The starting design was an antibody Fv set against a bacterial metal-binding protein, gripping a strand edge and a helical face mainly through CDR-H2 and CDR-L3.

Target: MDFRRSLEMSLSREEFLRLLGAAVGPFVVAGDTVRRSGGDRNWSIRLVPLADRRMGAVVVPRHRVEILLEGCSEGEAAAFMERFHRGFLRGGG

Starting design: VH: EVQLVESGGGLVQPGGSLRLSCAASGFTLDYTFYHWVRQAPGKGLEWVASISTNGIMKSYADSVKGRFTISADTSKNTAYLQMNSLRAEDTAVYYCARGDPKHLGNGLAYWGQGTLVTVSS VL: DIQMTQSPSSLSASVGDRVTITCRASQSDVTEVAWYQQKPGKAPKLLIYSTDKLQSGVPSRFSGSRSGTDFTLTISSLQPEDFATYYCQQDSLLNWDEATFGQGTKVEIK

The predicted pose of the binder on its target:
Amino acid sequence: MDFRRSLEMSLSREEFLRLLGAAVGPFVVAGDTVRRSGGDRNWSIRLVPLADRRMGAVVVPRHRVEILLEGCSEGEAAAFMERFHRGFLRGGG
Amino acid sequence: EVQLVESGGGLVQPGGSLRLSCAASGFTLDYTFYHWVRQAPGKGLEWVASISTNGIMKSYADSVKGRFTISADTSKNTAYLQMNSLRAEDTAVYYCARGDPKHLGNGLAYWGQGTLVTVSS
Amino acid sequence: DIQMTQSPSSLSASVGDRVTITCRASQSDVTEVAWYQQKPGKAPKLLIYSTDKLQSGVPSRFSGSRSGTDFTLTISSLQPEDFATYYCQQDSLLNWDEATFGQGTKVEIK
Repeated sequence: MDFRRSLEMSLSREEFLRLLGAAVGPFVVAGDTVRRSGGDRNWSIRLVPLADRRMGAVVVPRHRVEILLEGCSEGEAAAFMERFHRGFLRGGG
Repeated sequence: EVQLVESGGGLVQPGGSLRLSCAASGFTLDYTFYHWVRQAPGKGLEWVASISTNGIMKSYADSVKGRFTISADTSKNTAYLQMNSLRAEDTAVYYCARGDPKHLGNGLAYWGQGTLVTVSS
Repeated sequence: DIQMTQSPSSLSASVGDRVTITCRASQSDVTEVAWYQQKPGKAPKLLIYSTDKLQSGVPSRFSGSRSGTDFTLTISSLQPEDFATYYCQQDSLLNWDEATFGQGTKVEIK
């Protein structure tokens, strides 16, 4: 089954990639898209920059994060999303 | 003793703005989501917006997208809802709620008392 | 968008009755539901999370189940304190960004 999600995330591309690797493992980058490293492509993520938000003198980068999980069981998709959420809930700062 | 306390409600004219705050206390360091849920008089619950406690992950209901902005200040354990371009249908009690960090779904284990927003001429 | 449709919208029951409330998800990727109880003038109280897991401090007469896109809250033997309005909510982590509630079910004394 296929799952597609679109999220707004307030962080830089660089921090996103760092946290992603820690959360869900190795990936390869192709332009604005990242994909699972290692053969099958059961997940991919597209990063779309959004207009920065200003908080006084501080500029906060923002992205739309488009997640695609292909060929996953319900359990596999839930496990991926759990790792994703835990990684990004504990990251940043 | 875990508490969530909403503030910032009041009477405002259509097209106006309000900023709601949700102050959290009694939570140990945790990683979950703040949620804003509203309830119009005599009506059911409506989810409005969510933000992770670190401010990174956000989502909005379609009815408020583009008009409301959710934010969080991790150092103050506080979430905010900036409400712009207010309409009569935004009149409601606004609850702040928070999930249990052990259960990453949308289940809201902790709720505040609510703050009333009235949008009227 | 995800819609959660509760049935019935209201019901009358007596103390001791078995009460069943159904919540239907509009999409098959809604895999978990939370259930809430709300009394007039009070904030909602979480009863069930992740479809069938009982929140701490909630009596065991409350239970939840799933069959496809239909989710059920059951009160095995209704007590006087159970007369309230009940809401379901989309609770699946797969759809965390749409925390949609059902429209509510009012349980009244007969």

Nothing was measured in a lab: every structure and every effect on binding was computed. Binder residues carry H: or L: for the heavy or light chain, target residues have no prefix, and numbering is sequential along each chain.

Along the strand, H:Ile56 and H:Lys58 paired their backbones with Ser10 and Glu8. H:Tyr31, H:Phe33 and H:Met57 covered the helix between Phe84 and Arg90, while H:Asn54 hydrogen-bonded to its end. CDR-L3 spanned strand and helix, and L:Arg66 formed a salt bridge with Glu74.

Round 1 tried H:Y31M, by the model's reckoning a far weaker binder than the start. The tyrosine had rested against Leu89 and Arg90, and the variant could not be placed reliably. A flexible methionine may have been a poor substitute for that broad ring.

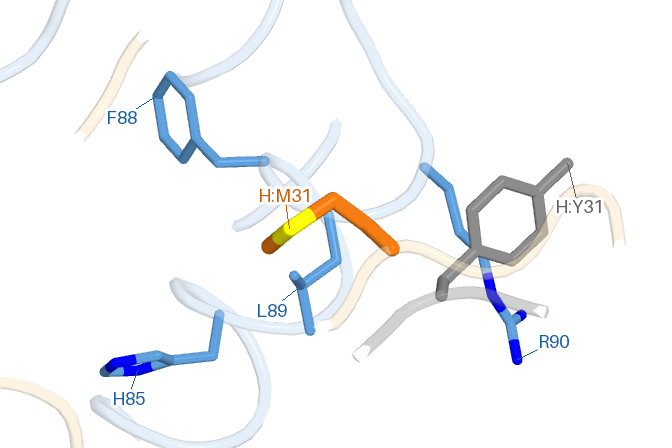
H:Y31M laid onto the earlier pose, with the old side chain gray, the new one orange, and the target's His85, Phe88, Leu89 and Arg90 blue. The close-ups each come from a single predicted structure, whose polar contacts are dashed; a bond that most other predictions lack is treated as absent in the text.

In round 2, given H:Y31S, predicted binding dropped steeply, and the pose was again uncertain. Serine kept a hydroxyl but was probably too short to cover Leu89 or reach Arg90.

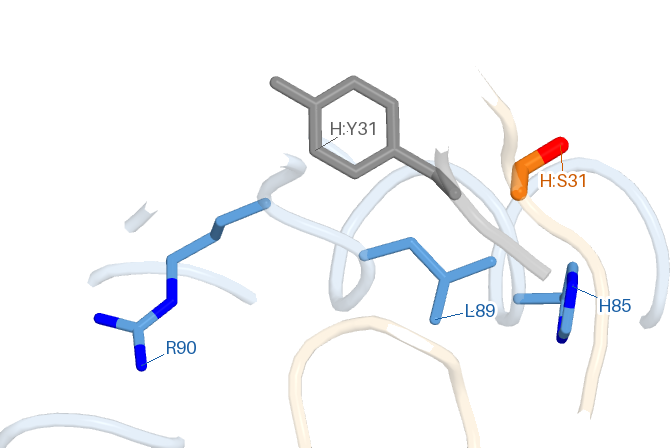
H:Y31S beside His85, Leu89 and Arg90.

Round 3 brought H:Y31Q + H:L104P, and modelled affinity fell far below that of the start. The pair removed both the ring on Leu89 and Arg90 and the leucine against Arg86, leaving no dependable pose. Proline might also have distorted CDR-H3, but the two effects could not be separated.

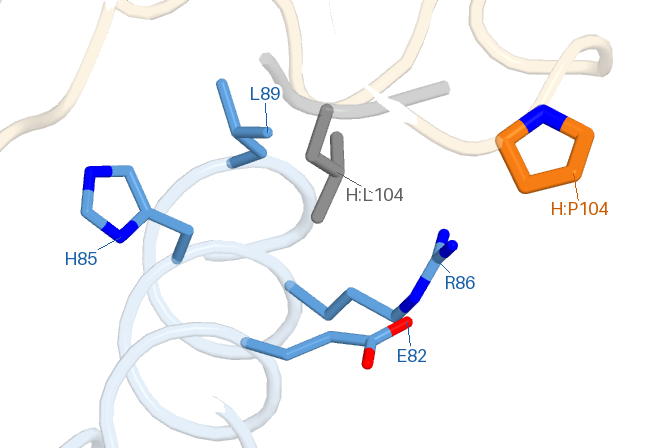
H:L104P on the earlier pose, near Glu82, His85, Arg86 and Leu89.

In round 4, the model said H:I56T + L:L94R greatly weakened the interface. H:Ile56 had touched Met9 and Leu11, and L:Leu94 had sat against Phe3 and Ala77. No clear pose emerged, but both replacements brought polar groups to greasy patches, where shedding water would plausibly be costly.

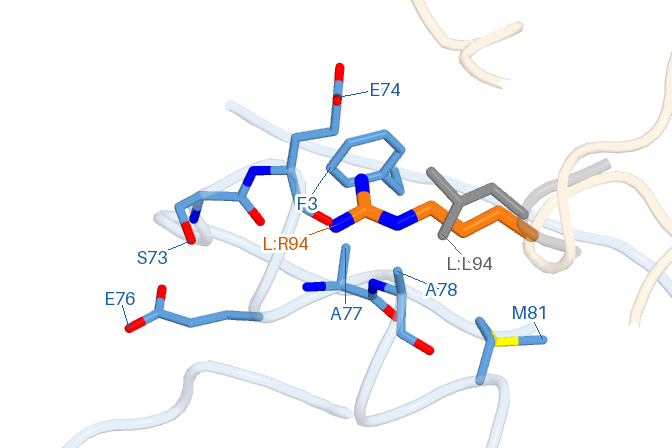
L:L94R on the earlier pose, among Phe3, Glu74, Ala77 and Met81.

For round 5's H:Y31N, expected binding was far weaker than the starting design's, with no settled placement. Like serine, the small neutral amide presumably offered too little in return for the lost packing on Leu89 and Arg90.

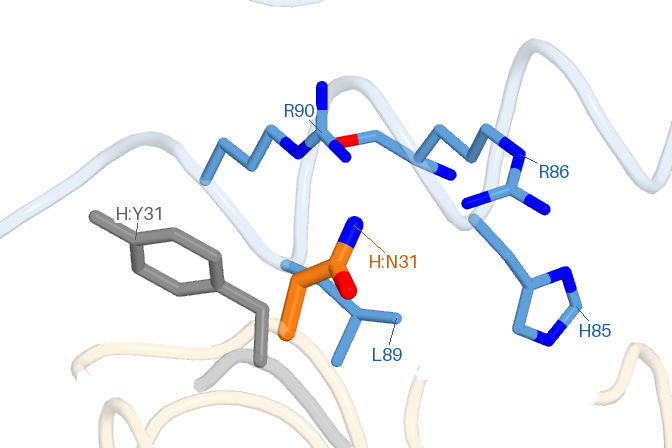
H:Y31N on the earlier pose, facing Leu89 and Arg90.

Round 6 tested L:L94F + L:N95Q, which the model judged a much weaker binder and could not confidently position. L:Leu94 had fitted against Phe3 and Ala77, while L:Asn95 lay along Arg5 and hydrogen-bonded to it. Both replacements kept the general chemistry but added size, suggesting a close fit at one site or both.

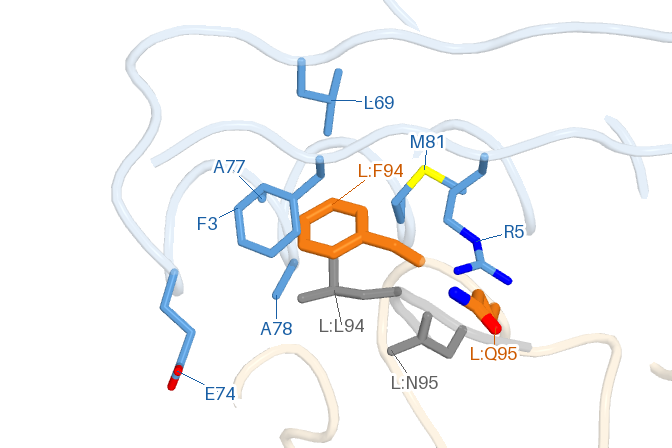
L:L94F + L:N95Q on the earlier pose, with Phe3, Arg5, Ala77 and Met81.

With L:W96S in round 7, computed binding dropped. The tryptophan had bridged Leu7 on the strand and His85 on the helix. The variant adopted a different pose, with a backbone hydrogen bond from the serine to Arg90, so the large ring probably helped set the binder's orientation.

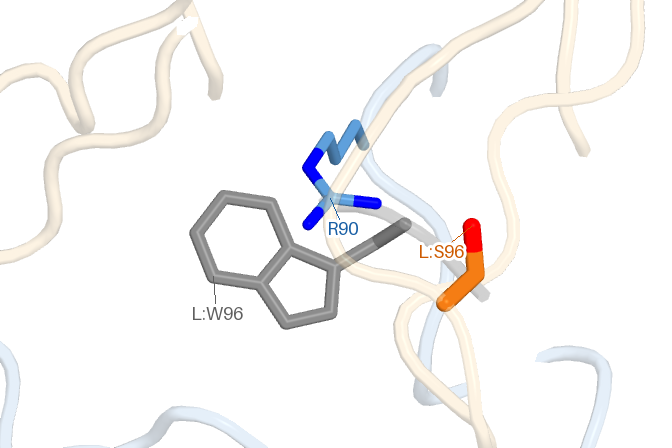
L:W96S near Arg90, with the old binder laid onto the new pose.

Round 8 combined H:I56F + L:L93W, and predicted affinity was sharply lowered relative to the start. H:Ile56 had leaned on Met9 and Leu11, and L:Leu93 on Glu82 and His85. Either aromatic ring might have crowded its site, though there was no trustworthy pose to show it.

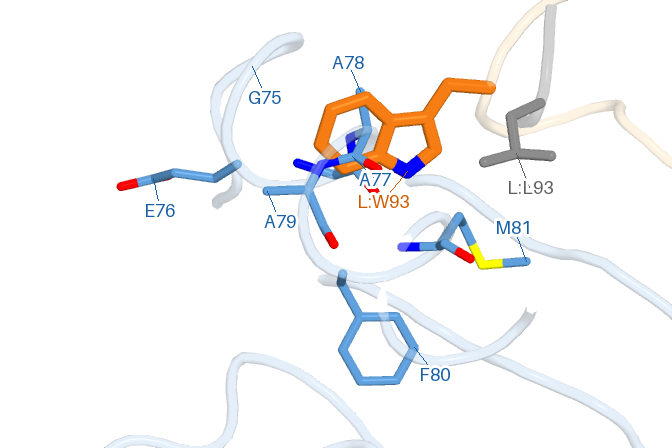
L:L93W on the earlier pose, along the stretch from Gly75 to Met81.

According to the model, round 9's H:M57R + L:W96L badly weakened the interface and left its geometry unresolved. The methionine had nestled against Phe84, His85 and Phe88, a likely awkward place to bury a charge. Leucine also offered less surface than tryptophan to Leu7 and His85, so either could have been responsible.

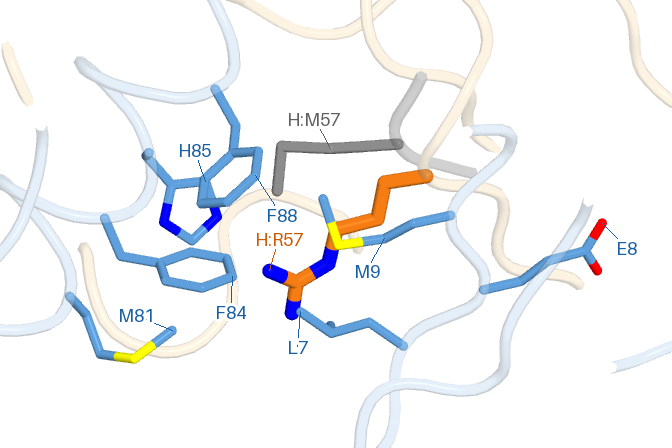
H:M57R on the earlier pose, amid Leu7, Met9, Phe84, His85 and Phe88.

For H:S52M in round 10, expected binding was about on par with the start, and the replacement was not kept. The serine had only grazed Leu89, whereas the methionine met Gly21 in a different pose. The tie therefore said little about room for methionine in the original arrangement.

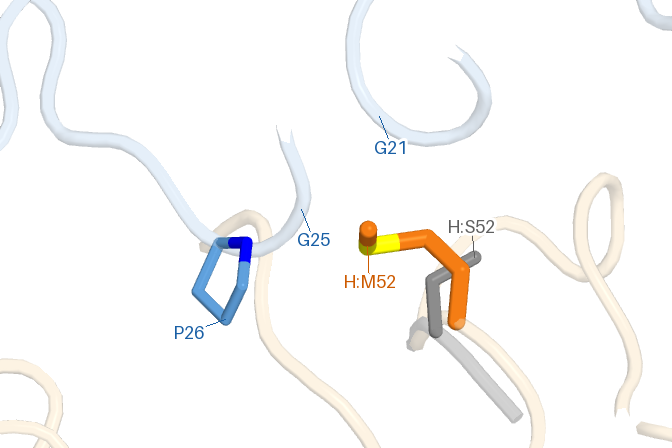
H:S52M near Gly21, Gly25 and Pro26, with the old binder laid onto the new pose.

Round 11's H:S52G + L:D29L was, by the model's estimate, a far weaker binder. H:Ser52 had contributed little direct contact, and L:Asp29 had rested on Phe3. Leucine would seem a reasonable neighbour for that ring, and with no reliable pose, the contacts did not explain the loss.

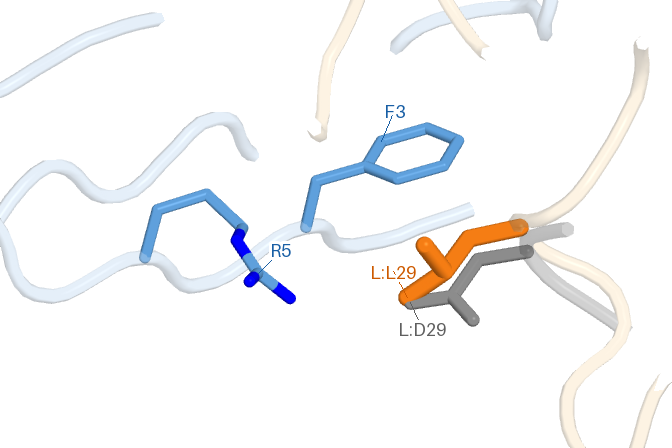
L:D29L on the earlier pose, beside Phe3 and Arg5.

In round 12, given H:I56H, predicted binding fell, so the start remained the best design so far. The new pose was uncertain, but a polar ring probably suited Met9 and Leu11 less well than isoleucine had.

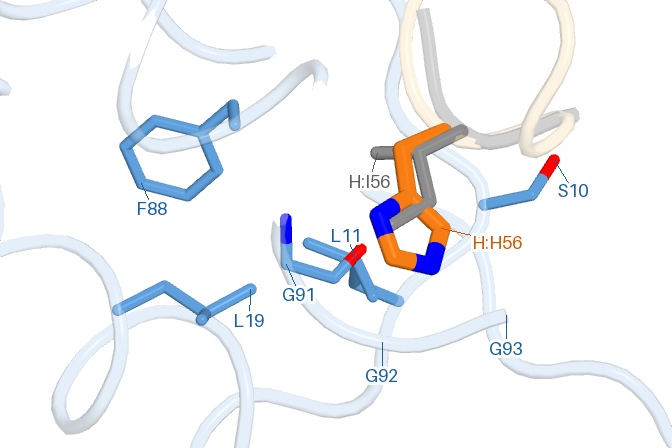
H:I56H with Ser10, Leu11, Leu19 and Phe88.

Round 13 introduced L:L93K, and modelled affinity was raised above that of the start. Where leucine had simply lain against Glu82 and His85, lysine both packed against Glu82 and formed a salt bridge with it, the likely source of the gain. Nearby, H:Met57 picked up Leu7, L:Leu94 reached Ala78, L:Trp96 traded Leu7 for Glu82, and H:Phe33 lost His85. The replacement was carried forward.

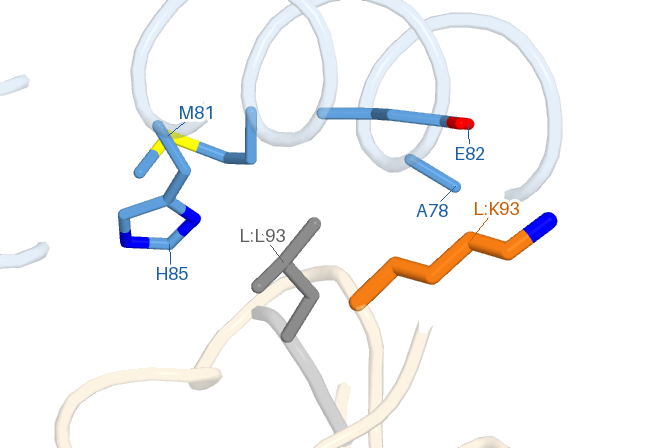
L:L93K beside Ala78, Met81, Glu82 and His85.

In round 14, the model said H:Y31D + H:K58L strengthened the interface over the best design so far, and both were kept. H:Asp31 exchanged the tyrosine's packing for a salt bridge with Arg90, which none of the earlier neutral replacements could have made. H:Leu58 retained the backbone bond to Glu8 and gave up the lysine's salt bridge to Glu8 and hydrogen bond to Ser10, but it also removed a positive charge near Arg53. Better charge matching was a plausible explanation, though neither replacement was tested alone.

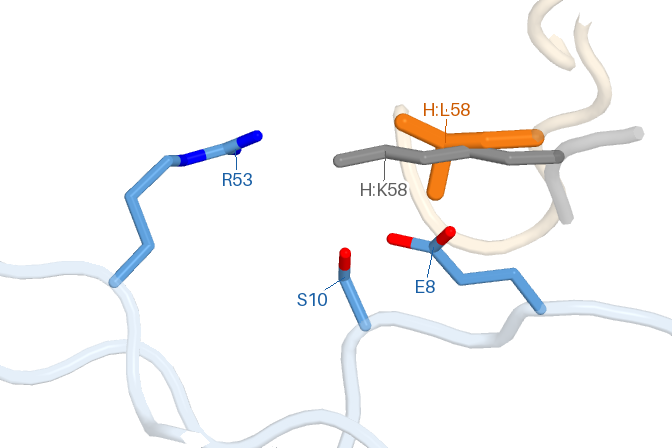
H:K58L with Glu8, Ser10 and Arg53.

For round 15's L:D97T, expected binding was stronger than that of the best design so far, and it too was carried forward. A salt bridge with Arg5 became a hydrogen bond, which by itself did not explain the gain. With L:Glu98 next door, a second acid may have cost more to strip of water than it returned.

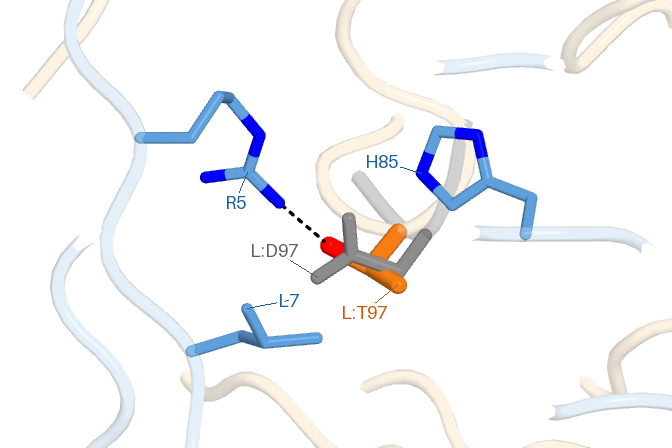
L:D97T near Arg5, Leu7 and His85.

Round 16 tried H:L104V, by the model's reckoning about as good a binder as the best design so far. The leucine by then lay against Glu82, while the shorter valine only brushed Glu82 and Arg86. A new hydrogen bond from L:Trp96 to His85 may have compensated, or the lost packing mattered little. Leucine stayed.

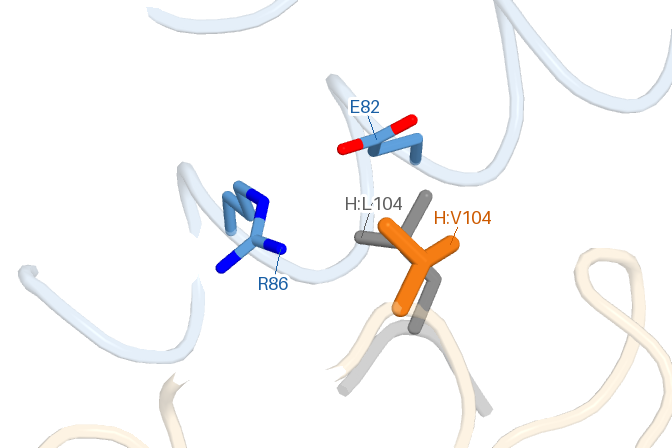
H:L104V beside Glu82 and Arg86.

Given H:I56M in round 17, predicted binding stayed roughly level. Methionine preserved the backbone bond with Ser10 and the contact with Leu11, and extended to Leu19 and Gly91. Elsewhere, H:Lys65 came close to the like-charged Arg64, perhaps offsetting the extra packing. Isoleucine was retained.

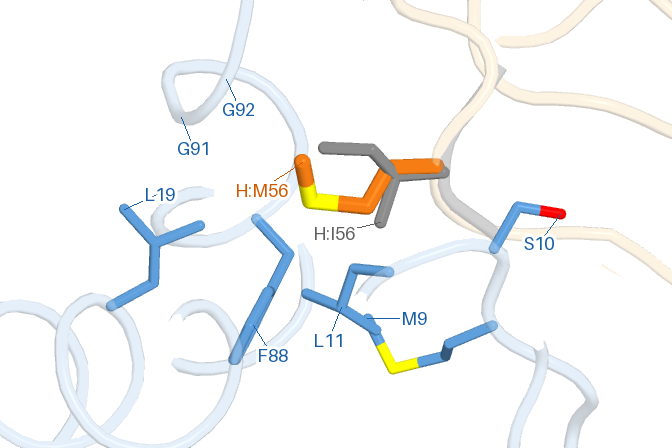
H:I56M among Ser10, Leu11, Leu19 and Gly91.

Round 18 paired H:N54D + L:T31V, and computed affinity was lowered relative to the best design so far, so neither was kept. H:Asn54 had hydrogen-bonded to the backbone of Phe88, Leu89 and Gly91, whereas aspartate scarcely reached the first two. L:Val31 still touched Glu74, and L:Glu98 gained packing against Arg5. Aspartate cannot donate hydrogen bonds to the carbonyls exposed at a helix's end, making it the likelier cause, although it was not isolated.

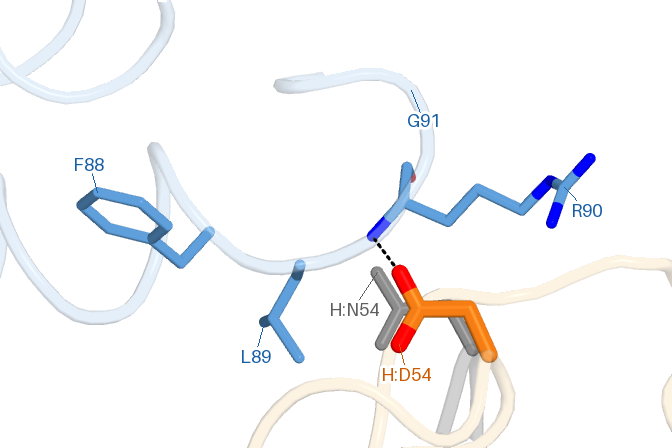
H:N54D next to Phe88, Leu89, Arg90 and Gly91.

The best design overall carried H:Y31D + H:K58L + L:L93K + L:D97T and was predicted to bind far better than the start, with a confidently modelled interface.

Final design: VH: EVQLVESGGGLVQPGGSLRLSCAASGFTLDDTFYHWVRQAPGKGLEWVASISTNGIMLSYADSVKGRFTISADTSKNTAYLQMNSLRAEDTAVYYCARGDPKHLGNGLAYWGQGTLVTVSS VL: DIQMTQSPSSLSASVGDRVTITCRASQSDVTEVAWYQQKPGKAPKLLIYSTDKLQSGVPSRFSGSRSGTDFTLTISSLQPEDFATYYCQQDSKLNWTEATFGQGTKVEIK

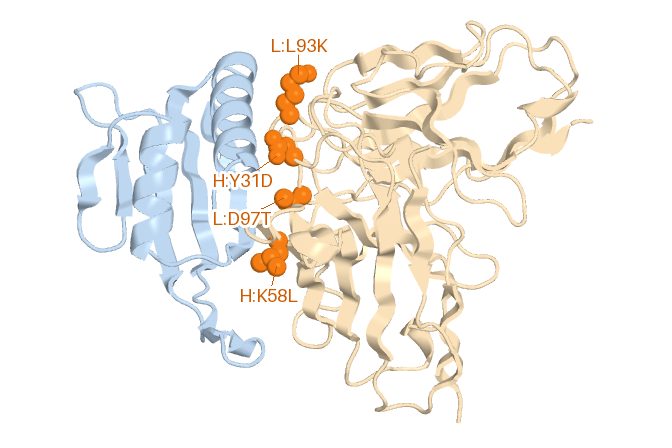
The final complex, with the target pale blue, the binder pale orange and the side chains that differ from the start as orange spheres.

The predictions favored a hydrophobic core: H:Met57 against Leu7, Met9, His85, Phe88 and Leu89; L:Leu94 against Phe3, Ala77, Ala78 and Met81; and the large ring of L:Trp96 along the helix. They also favored backbone pairing with Glu8 and Ser10, isoleucine or methionine at H:56, and a hydrogen-bond donor at H:54.

Around that core, the preferred designs complemented the target's charges, with H:Asp31 at Arg90, a neutral H:Leu58 near Arg53, L:Arg66 at Glu74, and L:Asn95, L:Thr97 and L:Glu98 around Arg5. Lysine was favored at L:93, although in the final model it rested on Ala78 without its earlier salt bridge to Glu82. The changes to avoid were trading H:Tyr31 for a smaller neutral residue, shrinking L:Trp96 and putting histidine at H:56. On the less certain evidence of paired replacements, so was adding charge or aromatic bulk to the core.